# Antibody Fv design against ATG27

The target was autophagy-related protein 27 (ATG27) from Vanderwaltozyma polyspora, possibly one domain of it: LKCANNRVLRKYHIDKHSAKKSVARDTPPSKTTEKWYVNPCEEHPADDIYDGCDKSDDICGIVMVDLPVFNKDPFVIKRIEATDMASFTATEESNALVLRYTGISWGQNMVAANIRYFCDKNSNEDEITSSIWANNDISIIIKGPSGCKK

The starting Fv had these heavy-chain and light-chain sequences: VH: QVQLVQSGAEVKKPGSSVKVSCKASGYTFTDYWMNWVRQAPGQGLEWIGIIYPGDSDTRYNAKFQGRVTITVDKSTTTAYMELSSLRSEDTAVYFCARLEHEGWYEAFDIWGQGTTVTVSS VL: DIQMTQSPSSLSASVGDRVTITCKASQSIRSYLNWYQQKPGKAPKFLIYKASSLQSGVPDRFSGSGSGTDFTLTISSLQPEDFATYFCQQYYSYPYTFGQGTKLEIK

Modelled complex:
Amino acid sequence: LKCANNRVLRKYHIDKHSAKKSVARDTPPSKTTEKWYVNPCEEHPADDIYDGCDKSDDICGIVMVDLPVFNKDPFVIKRIEATDMASFTATEESNALVLRYTGISWGQNMVAANIRYFCDKNSNEDEITSSIWANNDISIIIKGPSGCKK
Amino acid sequence: QVQLVQSGAEVKKPGSSVKVSCKASGYTFTDYWMNWVRQAPGQGLEWIGIIYPGDSDTRYNAKFQGRVTITVDKSTTTAYMELSSLRSEDTAVYFCARLEHEGWYEAFDIWGQGTTVTVSS
Amino acid sequence: DIQMTQSPSSLSASVGDRVTITCKASQSIRSYLNWYQQKPGKAPKFLIYKASSLQSGVPDRFSGSGSGTDFTLTISSLQPEDFATYFCQQYYSYPYTFGQGTKLEIK
Repeated sequence: LKCANNRVLRKYHIDKHSAKKSVARDTPPSKTTEKWYVNPCEEHPADDIYDGCDKSDDICGIVMVDLPVFNKDPFVIKRIEATDMASFTATEESNALVLRYTGISWGQNMVAANIRYFCDKNSNEDEITSSIWANNDISIIIKGPSGCKK
Repeated sequence: QVQLVQSGAEVKKPGSSVKVSCKASGYTFTDYWMNWVRQAPGQGLEWIGIIYPGDSDTRYNAKFQGRVTITVDKSTTTAYMELSSLRSEDTAVYFCARLEHEGWYEAFDIWGQGTTVTVSS
Repeated sequence: DIQMTQSPSSLSASVGDRVTITCKASQSIRSYLNWYQQKPGKAPKFLIYKASSLQSGVPDRFSGSGSGTDFTLTISSLQPEDFATYFCQQYYSYPYTFGQGTKLEIK
């Protein structure tokens, strides 16, 4: 009942959606792929999630590098997981619902994640529109019904 | 201090109704869900239902649906649970309990002292 | 409804003993499990949330573990004030359900 009883989240349609996205970037001589899965209410896991993610994760992020010149398989350089054990807060900013996850470890580093939901009343699905790293923080922007008040 | 104080013991006949009160103090009443839980003699705990005092959003255990009504009075910071069509198996101690909620857990962190309801034939 | 089954139903132990109480859920509840202590004639007291996190003011001798369906409450060195009945409770889905309780008696 993680979202249903939360003082902030209960006002939103967030409990019915998940979102995923794969983004490829050219970083010569390599290629970088980011794969993101966001399901903070754990109610609607995606049917086909990325290898290395768990359907029960709140957040799963996998960053892979491909070095095709060396004819090697892609390898993971970052893995971020926020499970049901992670701590988060939910707040409202001017036009966004914001979930901040903290205390997520990756190696010796601590990672924070900010998930910003913007309402799109014309969509039936949440879409990840941005994923931006700053220091050890990841900011993810989602547009869709989850950011809309009930 | 955060405190929940319940009304006194009740003795009721089968078929009648009981209404138990729970006065909250020491916190913002409209910001926390209020629950009702009962415990029959020598038995475990059974959840009855929940209300959000801020907007009266109310949910019941299906076992009690149709017999229970949970309400609040925001002006007196008091929650109420009314159980009708009483049976002898409704004999129990009835507790109100506040739900502490953060984004990463929820728990019944503050309980009332309990109200004994006895239904005797 | 999610059924919560505790083991044992009762046990006797001596001061200083290590005591383990288990709780099984009828389906996965991930880590959405709490533990409560109840002394005779009193309301339950909240001990542990999220399977393993101690509430403020709870002695370090209490610990919780588990996820999914199998959960454990451990008292590492039993004290006389630990005589009580212990309940697990799931908050994964409505209705909230409790284990039937484990009565801990001190010899």

The site centred on the target's N-terminal stretch, Leu1 to Arg10, beside a patch that included Glu42, Asp84 and Phe88. Both antibody chains surrounded target Asn5, heavy-chain Asp55 and Asp57 formed salt bridges with target Arg10, and the light chain met target Leu1 and the acidic residues.

All structures were predicted, and every effect came from comparing those modelled interfaces, with nothing measured. Numbering is sequential along each chain, and "the parent" means the best design at the time.

## The light-chain edge and CDR-H3

The first variant changed light-chain tyrosine 32 to histidine and tyrosine 91 to phenylalanine, and the modelled interaction probably got weaker. Tyr32 had hydrogen-bonded to target Glu42 and rested against Asp84, whereas the shorter histidine only hydrogen-bonded to Asp84. Position 91 kept its backbone bond to target Leu1, which needed no hydroxyl. Losing the Glu42 bond may have outweighed new heavy-chain contacts with target Asn6 and Arg7.

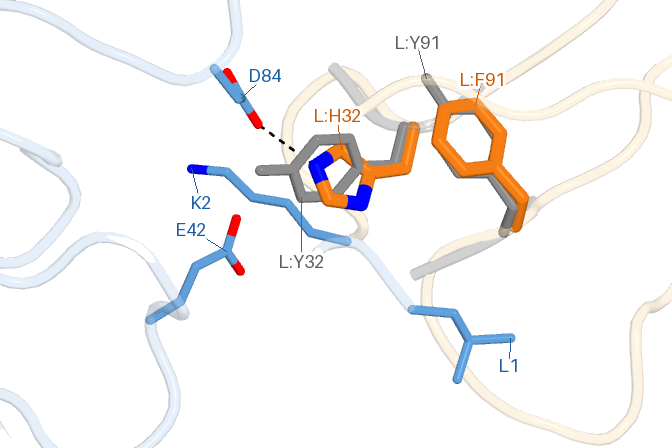
Light-chain tyrosine 32 to histidine and tyrosine 91 to phenylalanine near target Leu1, Glu42 and Asp84, with old side chains gray, new ones orange and target residues blue. Dashes in these pictures mark polar contacts in a single prediction; the description keeps to bonds found in a majority of the models.

Changing heavy-chain histidine 101 to tryptophan, tryptophan 104 to phenylalanine and tyrosine 105 to threonine made the modelled interaction far weaker. His101 had touched target Asn5 and Asn6 and bonded to the Lys2 backbone, Trp104 had lain against target Phe88, and Tyr105 had no consistent partner. The variant could not be placed reliably, so its contacts offered no explanation.

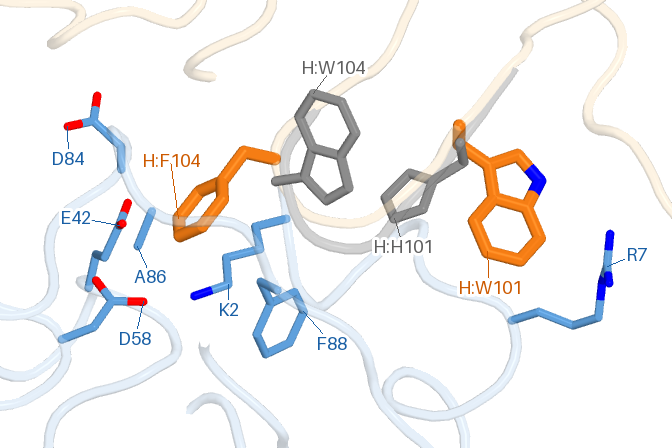
Heavy-chain tryptophan 104 to phenylalanine and histidine 101 to tryptophan, with target Lys2, Arg7 and Phe88.

Mutating light-chain serine 93 to leucine left the modelled interaction about the same. Either side chain only grazed target Leu1, so the added hydrophobic surface apparently found little to cover. The starting design remained the parent.

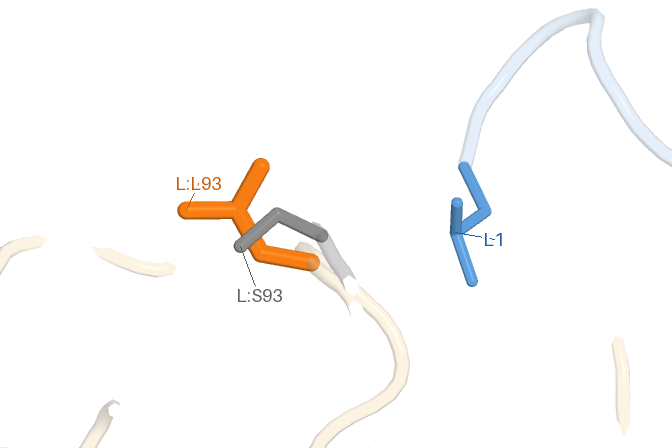
Light-chain serine 93 to leucine beside target Leu1.

## Heavy-chain aromatics facing Arg10, Asn5 and Phe88

With heavy-chain tyrosine 52 changed to tryptophan and histidine 101 to phenylalanine, the modelled interaction got stronger, and this variant became the parent. Trp52 still lay against target Arg10, offering a broader ring to its positive charge. Phe101 stayed on target Asn5 but gave up the Lys2 hydrogen bond. Elsewhere, heavy-chain Arg59 bonded to the target Ala4 backbone and heavy-chain Trp104 reached target Asp58 and Thr83, while light-chain Tyr92 lost its bond to target Leu1. Better packing may explain the gain, though neither mutation was tested alone.

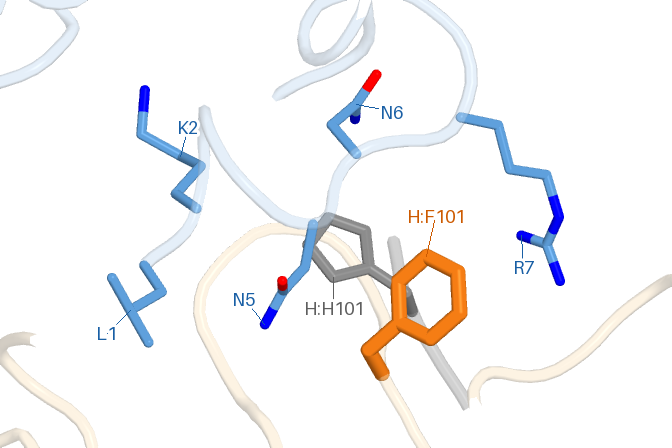
Heavy-chain histidine 101 to phenylalanine near target Lys2, Asn5, Asn6 and Arg7.

Heavy-chain phenylalanine 101 to valine, paired with tryptophan 104 to phenylalanine, made little difference to the modelled interaction. Valine still touched target Asn5. Trp104 had sat among target Lys2, Asp58, Thr83, Asp84, Phe88 and Tyr101, hydrogen-bonding to the Ala86 backbone. Phenylalanine occupied the same pocket without that bond, suggesting that ring packing mattered more.

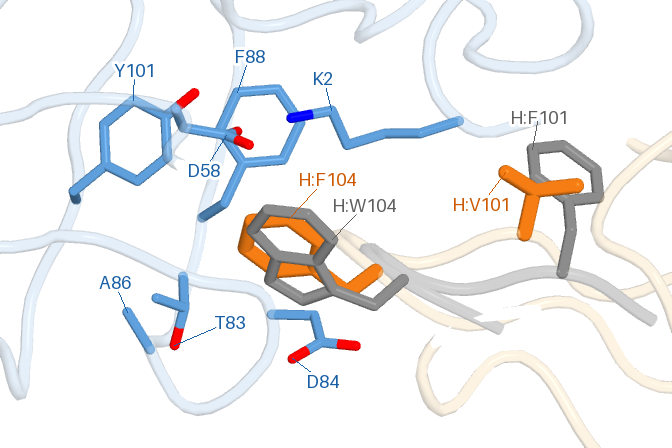
Heavy-chain tryptophan 104 to phenylalanine and phenylalanine 101 to valine, with target Lys2, Ala86 and Phe88.

The next variant returned heavy-chain tryptophan 52 to tyrosine and changed glutamate 100 and tyrosine 105 to threonine; its modelled interaction was far weaker. Of these, only Trp52 had steadily touched the target, at Arg10, and no dependable pose emerged afterwards. Since Tyr52 had been tolerated at the start, the two threonines may have disturbed the shape of CDR-H3.

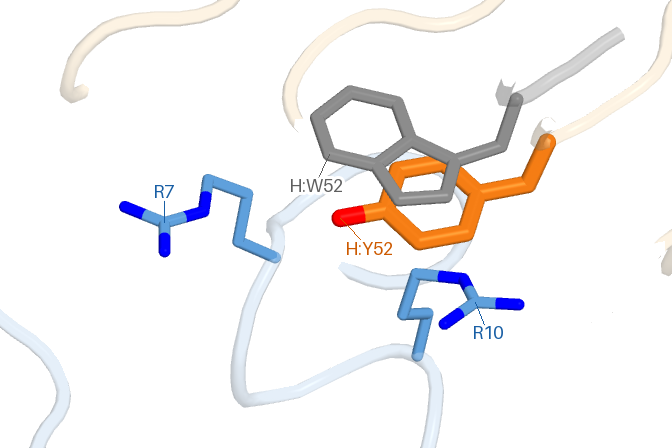
Heavy-chain tryptophan 52 to tyrosine, with target Arg7 and Arg10.

Combining heavy-chain tryptophan 52 to tyrosine with tryptophan 104 to tyrosine weakened the modelled interaction. Tyr52 still met target Arg10. Tyr104 hydrogen-bonded to target Asp58 and the Thr83 backbone, but lost the Ala86 bond and the contact with target Tyr101. The cost of burying a hydroxyl, or the smaller ring at 52, may have outweighed the new bonds.

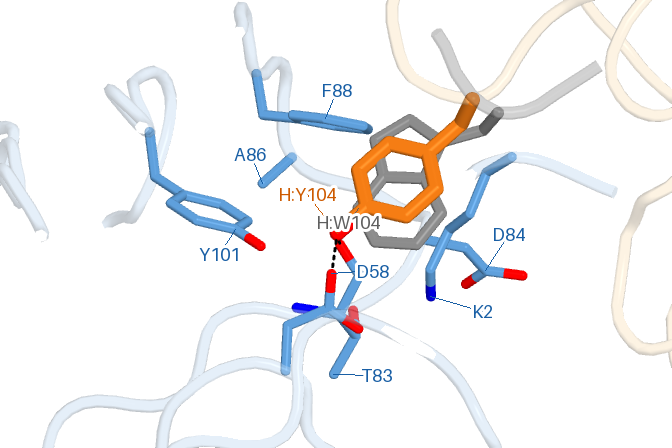
Heavy-chain tryptophan 104 to tyrosine among target Asp58, Thr83, Ala86 and Tyr101.

Heavy-chain isoleucine 50 to glutamine and tryptophan 104 to phenylalanine together strengthened the modelled interaction, and both were carried forward. Position 50 only brushed target Asn5 before and after, while Phe104 again filled the pocket without the Ala86 bond. Heavy-chain Leu99 gained contact with target Asn5 and light-chain Tyr94 with target Ala4, and light-chain Arg30 moved a salt bridge from target Asp84 to Asp58. Phe104 had brought no gain alongside Val101, so a polar glutamine near Asn5 may have helped, but no variant isolated it.

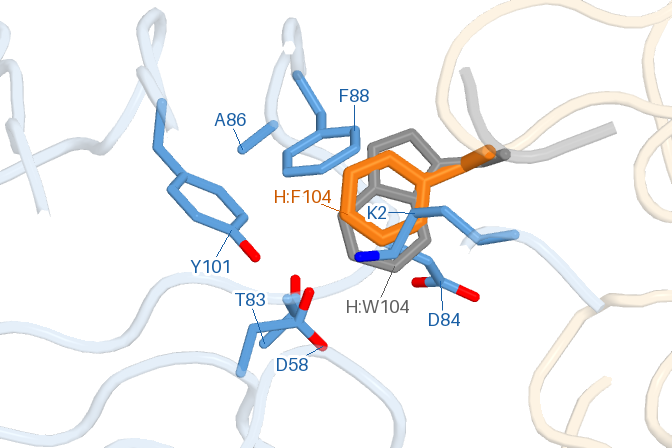
Heavy-chain tryptophan 104 to phenylalanine among target Asp58, Ala86, Phe88 and Tyr101.

## Around the target's N-terminus

When heavy-chain glycine 103 went to methionine, light-chain tyrosine 91 to glutamate and light-chain tyrosine 94 to phenylalanine, the modelled interaction became much weaker. Gly103 had skimmed target Lys2 and Phe88, Tyr91 had made a backbone bond to target Leu1, and Tyr94 had touched target Leu1 and Ala4 and hydrogen-bonded to Asn5. The new pose was too uncertain to interpret. Phenylalanine lacks the hydroxyl for that last bond, and methionine may have crowded the loop.

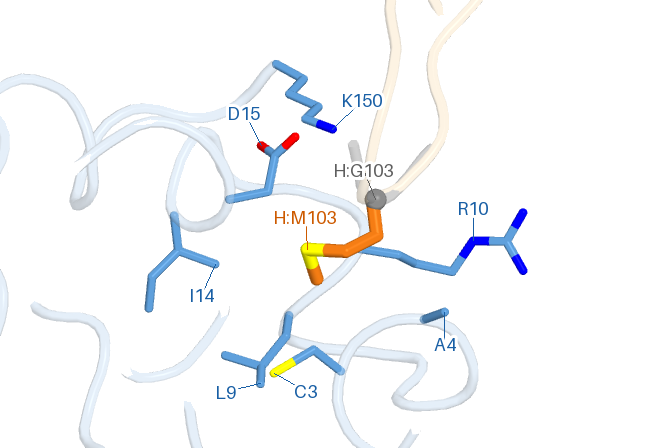
Heavy-chain glycine 103 to methionine, with the parent laid onto the variant's pose near target Cys3, Ala4, Leu9 and Arg10.

Another variant changed heavy-chain arginine 59 to tyrosine, glycine 103 to isoleucine and glutamate 106 to serine, plus light-chain serine 31 to histidine. It greatly weakened the modelled interaction and gave no trustworthy placement. In the parent, Arg59, Glu106 and Ser31 had hydrogen-bonded to target Ala4, Asn5 and Asp84, respectively. Serine may have been too short to reach Asn5, and Gly103 was again replaced by something bulky, but the four effects could not be separated.

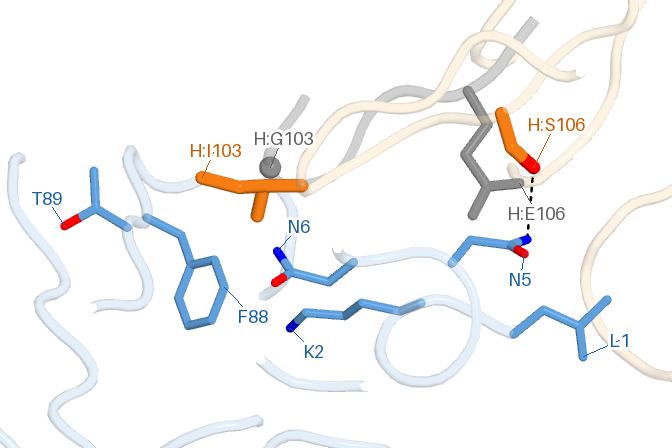
Heavy-chain glycine 103 to isoleucine and glutamate 106 to serine, with target Leu1, Lys2, Asn5 and Phe88.

## The contact face and base of CDR-H3

Changing heavy-chain phenylalanine 104 to tryptophan, tyrosine 105 to threonine, alanine 107 to glycine and isoleucine 110 to tyrosine made the modelled interaction slightly stronger, giving a new parent. Trp104 recovered its bond to the target Ala86 backbone; the other three positions had no lasting target contact before or after. Light-chain Tyr32 gained a bond to target Asp84, while light-chain Arg30 lost its links to target Ser56 and Asp58. Thr105 was tolerated here, so it was unlikely to be the sole cause of the earlier losses that included it.

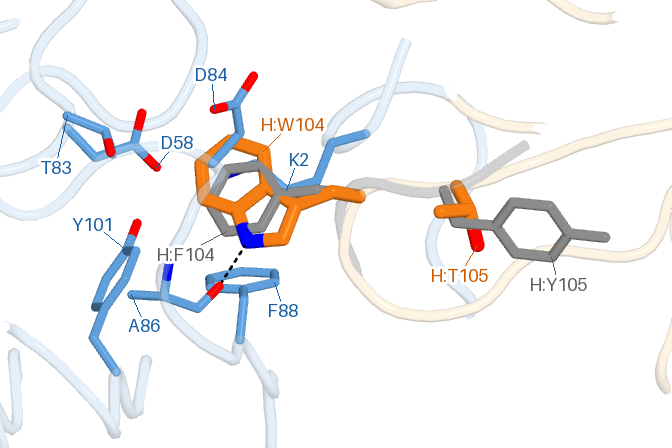
Heavy-chain phenylalanine 104 to tryptophan and tyrosine 105 to threonine, with target Asp84, Ala86 and Phe88.

After heavy-chain phenylalanine 101 was changed to isoleucine, glycine 107 to alanine and tyrosine 110 to isoleucine, the modelled interaction held roughly level. Phe101 had spanned target Asn5, Asn6 and Arg7, whereas isoleucine touched only Asn5, which apparently sufficed here. Positions 107 and 110 still had no steady target partner.

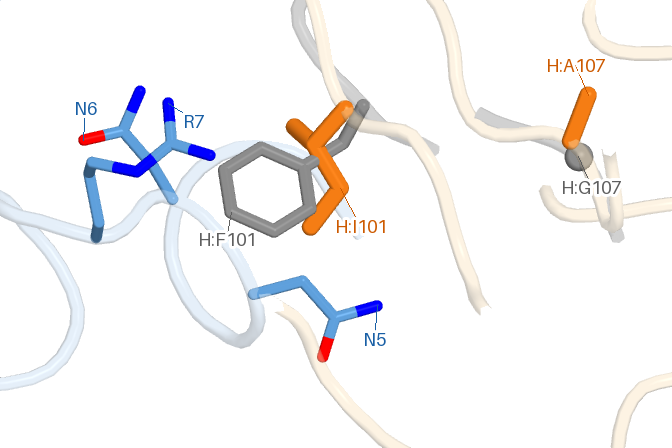
Heavy-chain phenylalanine 101 to isoleucine and glycine 107 to alanine, with target Asn5, Asn6 and Arg7.

Pairing heavy-chain phenylalanine 101 to isoleucine with glycine 107 to tyrosine gave a weaker modelled interaction. Ile101 touched target Asn5 and Asn6 and bonded through its backbone to Arg7, while Tyr107 made no consistent contact. Heavy-chain Trp33, Arg59 and Trp104 lost contacts with target Arg10, Ala4 and Asp58, respectively, suggesting a shift across the interface.

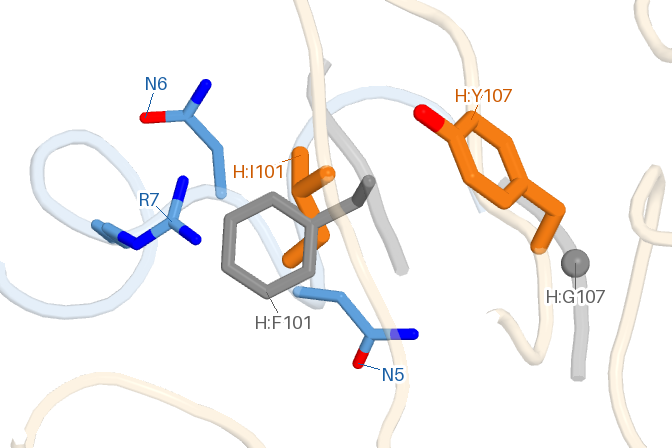
Heavy-chain phenylalanine 101 to isoleucine and glycine 107 to tyrosine, with target Asn5, Asn6 and Arg7.

Heavy-chain phenylalanine 101 to valine, again with glycine 107 to tyrosine, left the modelled interaction essentially unchanged. Valine touched only target Asn5, and Tyr107 still lacked a target partner. The same three contacts disappeared, so their loss alone did not explain the preceding result. With Tyr107 present, the smaller valine may have been easier to accommodate than isoleucine.

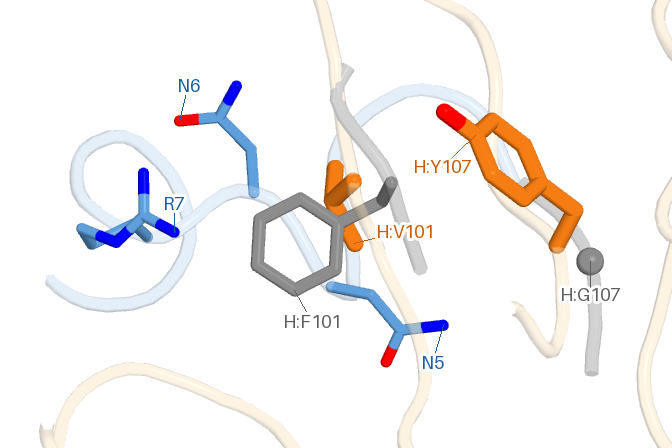
Heavy-chain phenylalanine 101 to valine and glycine 107 to tyrosine, with target Asn5, Asn6 and Arg7.

## The whole interface

The best design carried heavy-chain Gln50, Trp52, Phe101, Thr105, Gly107 and Tyr110, with the light chain unchanged. Its modelled interaction was far stronger than the starting design's, and the interface was predicted with moderate confidence.

Its sequences were: VH: QVQLVQSGAEVKKPGSSVKVSCKASGYTFTDYWMNWVRQAPGQGLEWIGQIWPGDSDTRYNAKFQGRVTITVDKSTTTAYMELSSLRSEDTAVYFCARLEFEGWTEGFDYWGQGTTVTVSS VL: DIQMTQSPSSLSASVGDRVTITCKASQSIRSYLNWYQQKPGKAPKFLIYKASSLQSGVPDRFSGSGSGTDFTLTISSLQPEDFATYFCQQYYSYPYTFGQGTKLEIK

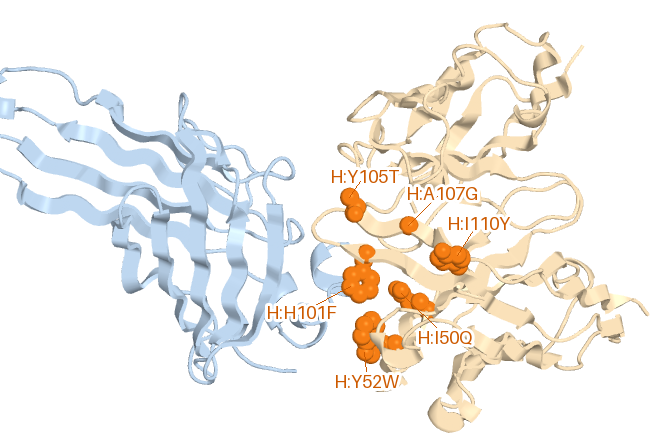
The final complex, with the target pale blue, the binder pale orange and side chains that differ from the start as orange spheres.

The predictions favored aromatic and acidic residues around target Arg10: heavy-chain Trp33 and Trp52 with Asp55 and Asp57, although only position 52 was varied. Target Asn5 was held by hydrogen bonds from heavy-chain Glu106 and light-chain Tyr94 and Tyr96, beside a hydrophobic heavy-chain residue 101, where phenylalanine or valine served and isoleucine depended on context. The pocket by target Phe88 suited tryptophan or phenylalanine at heavy-chain 104, while light-chain Arg30, Tyr32 and Lys50 complemented the acidic patch at target Glu42 and Asp84.

The predictions disfavored variants with bulk at heavy-chain Gly103, tyrosine at heavy-chain 104, threonine at heavy-chain 100, altered hydrogen-bond partners of target Asn5 and, less certainly, histidine at light-chain 32. Each of these cautions came from mutations made in combination.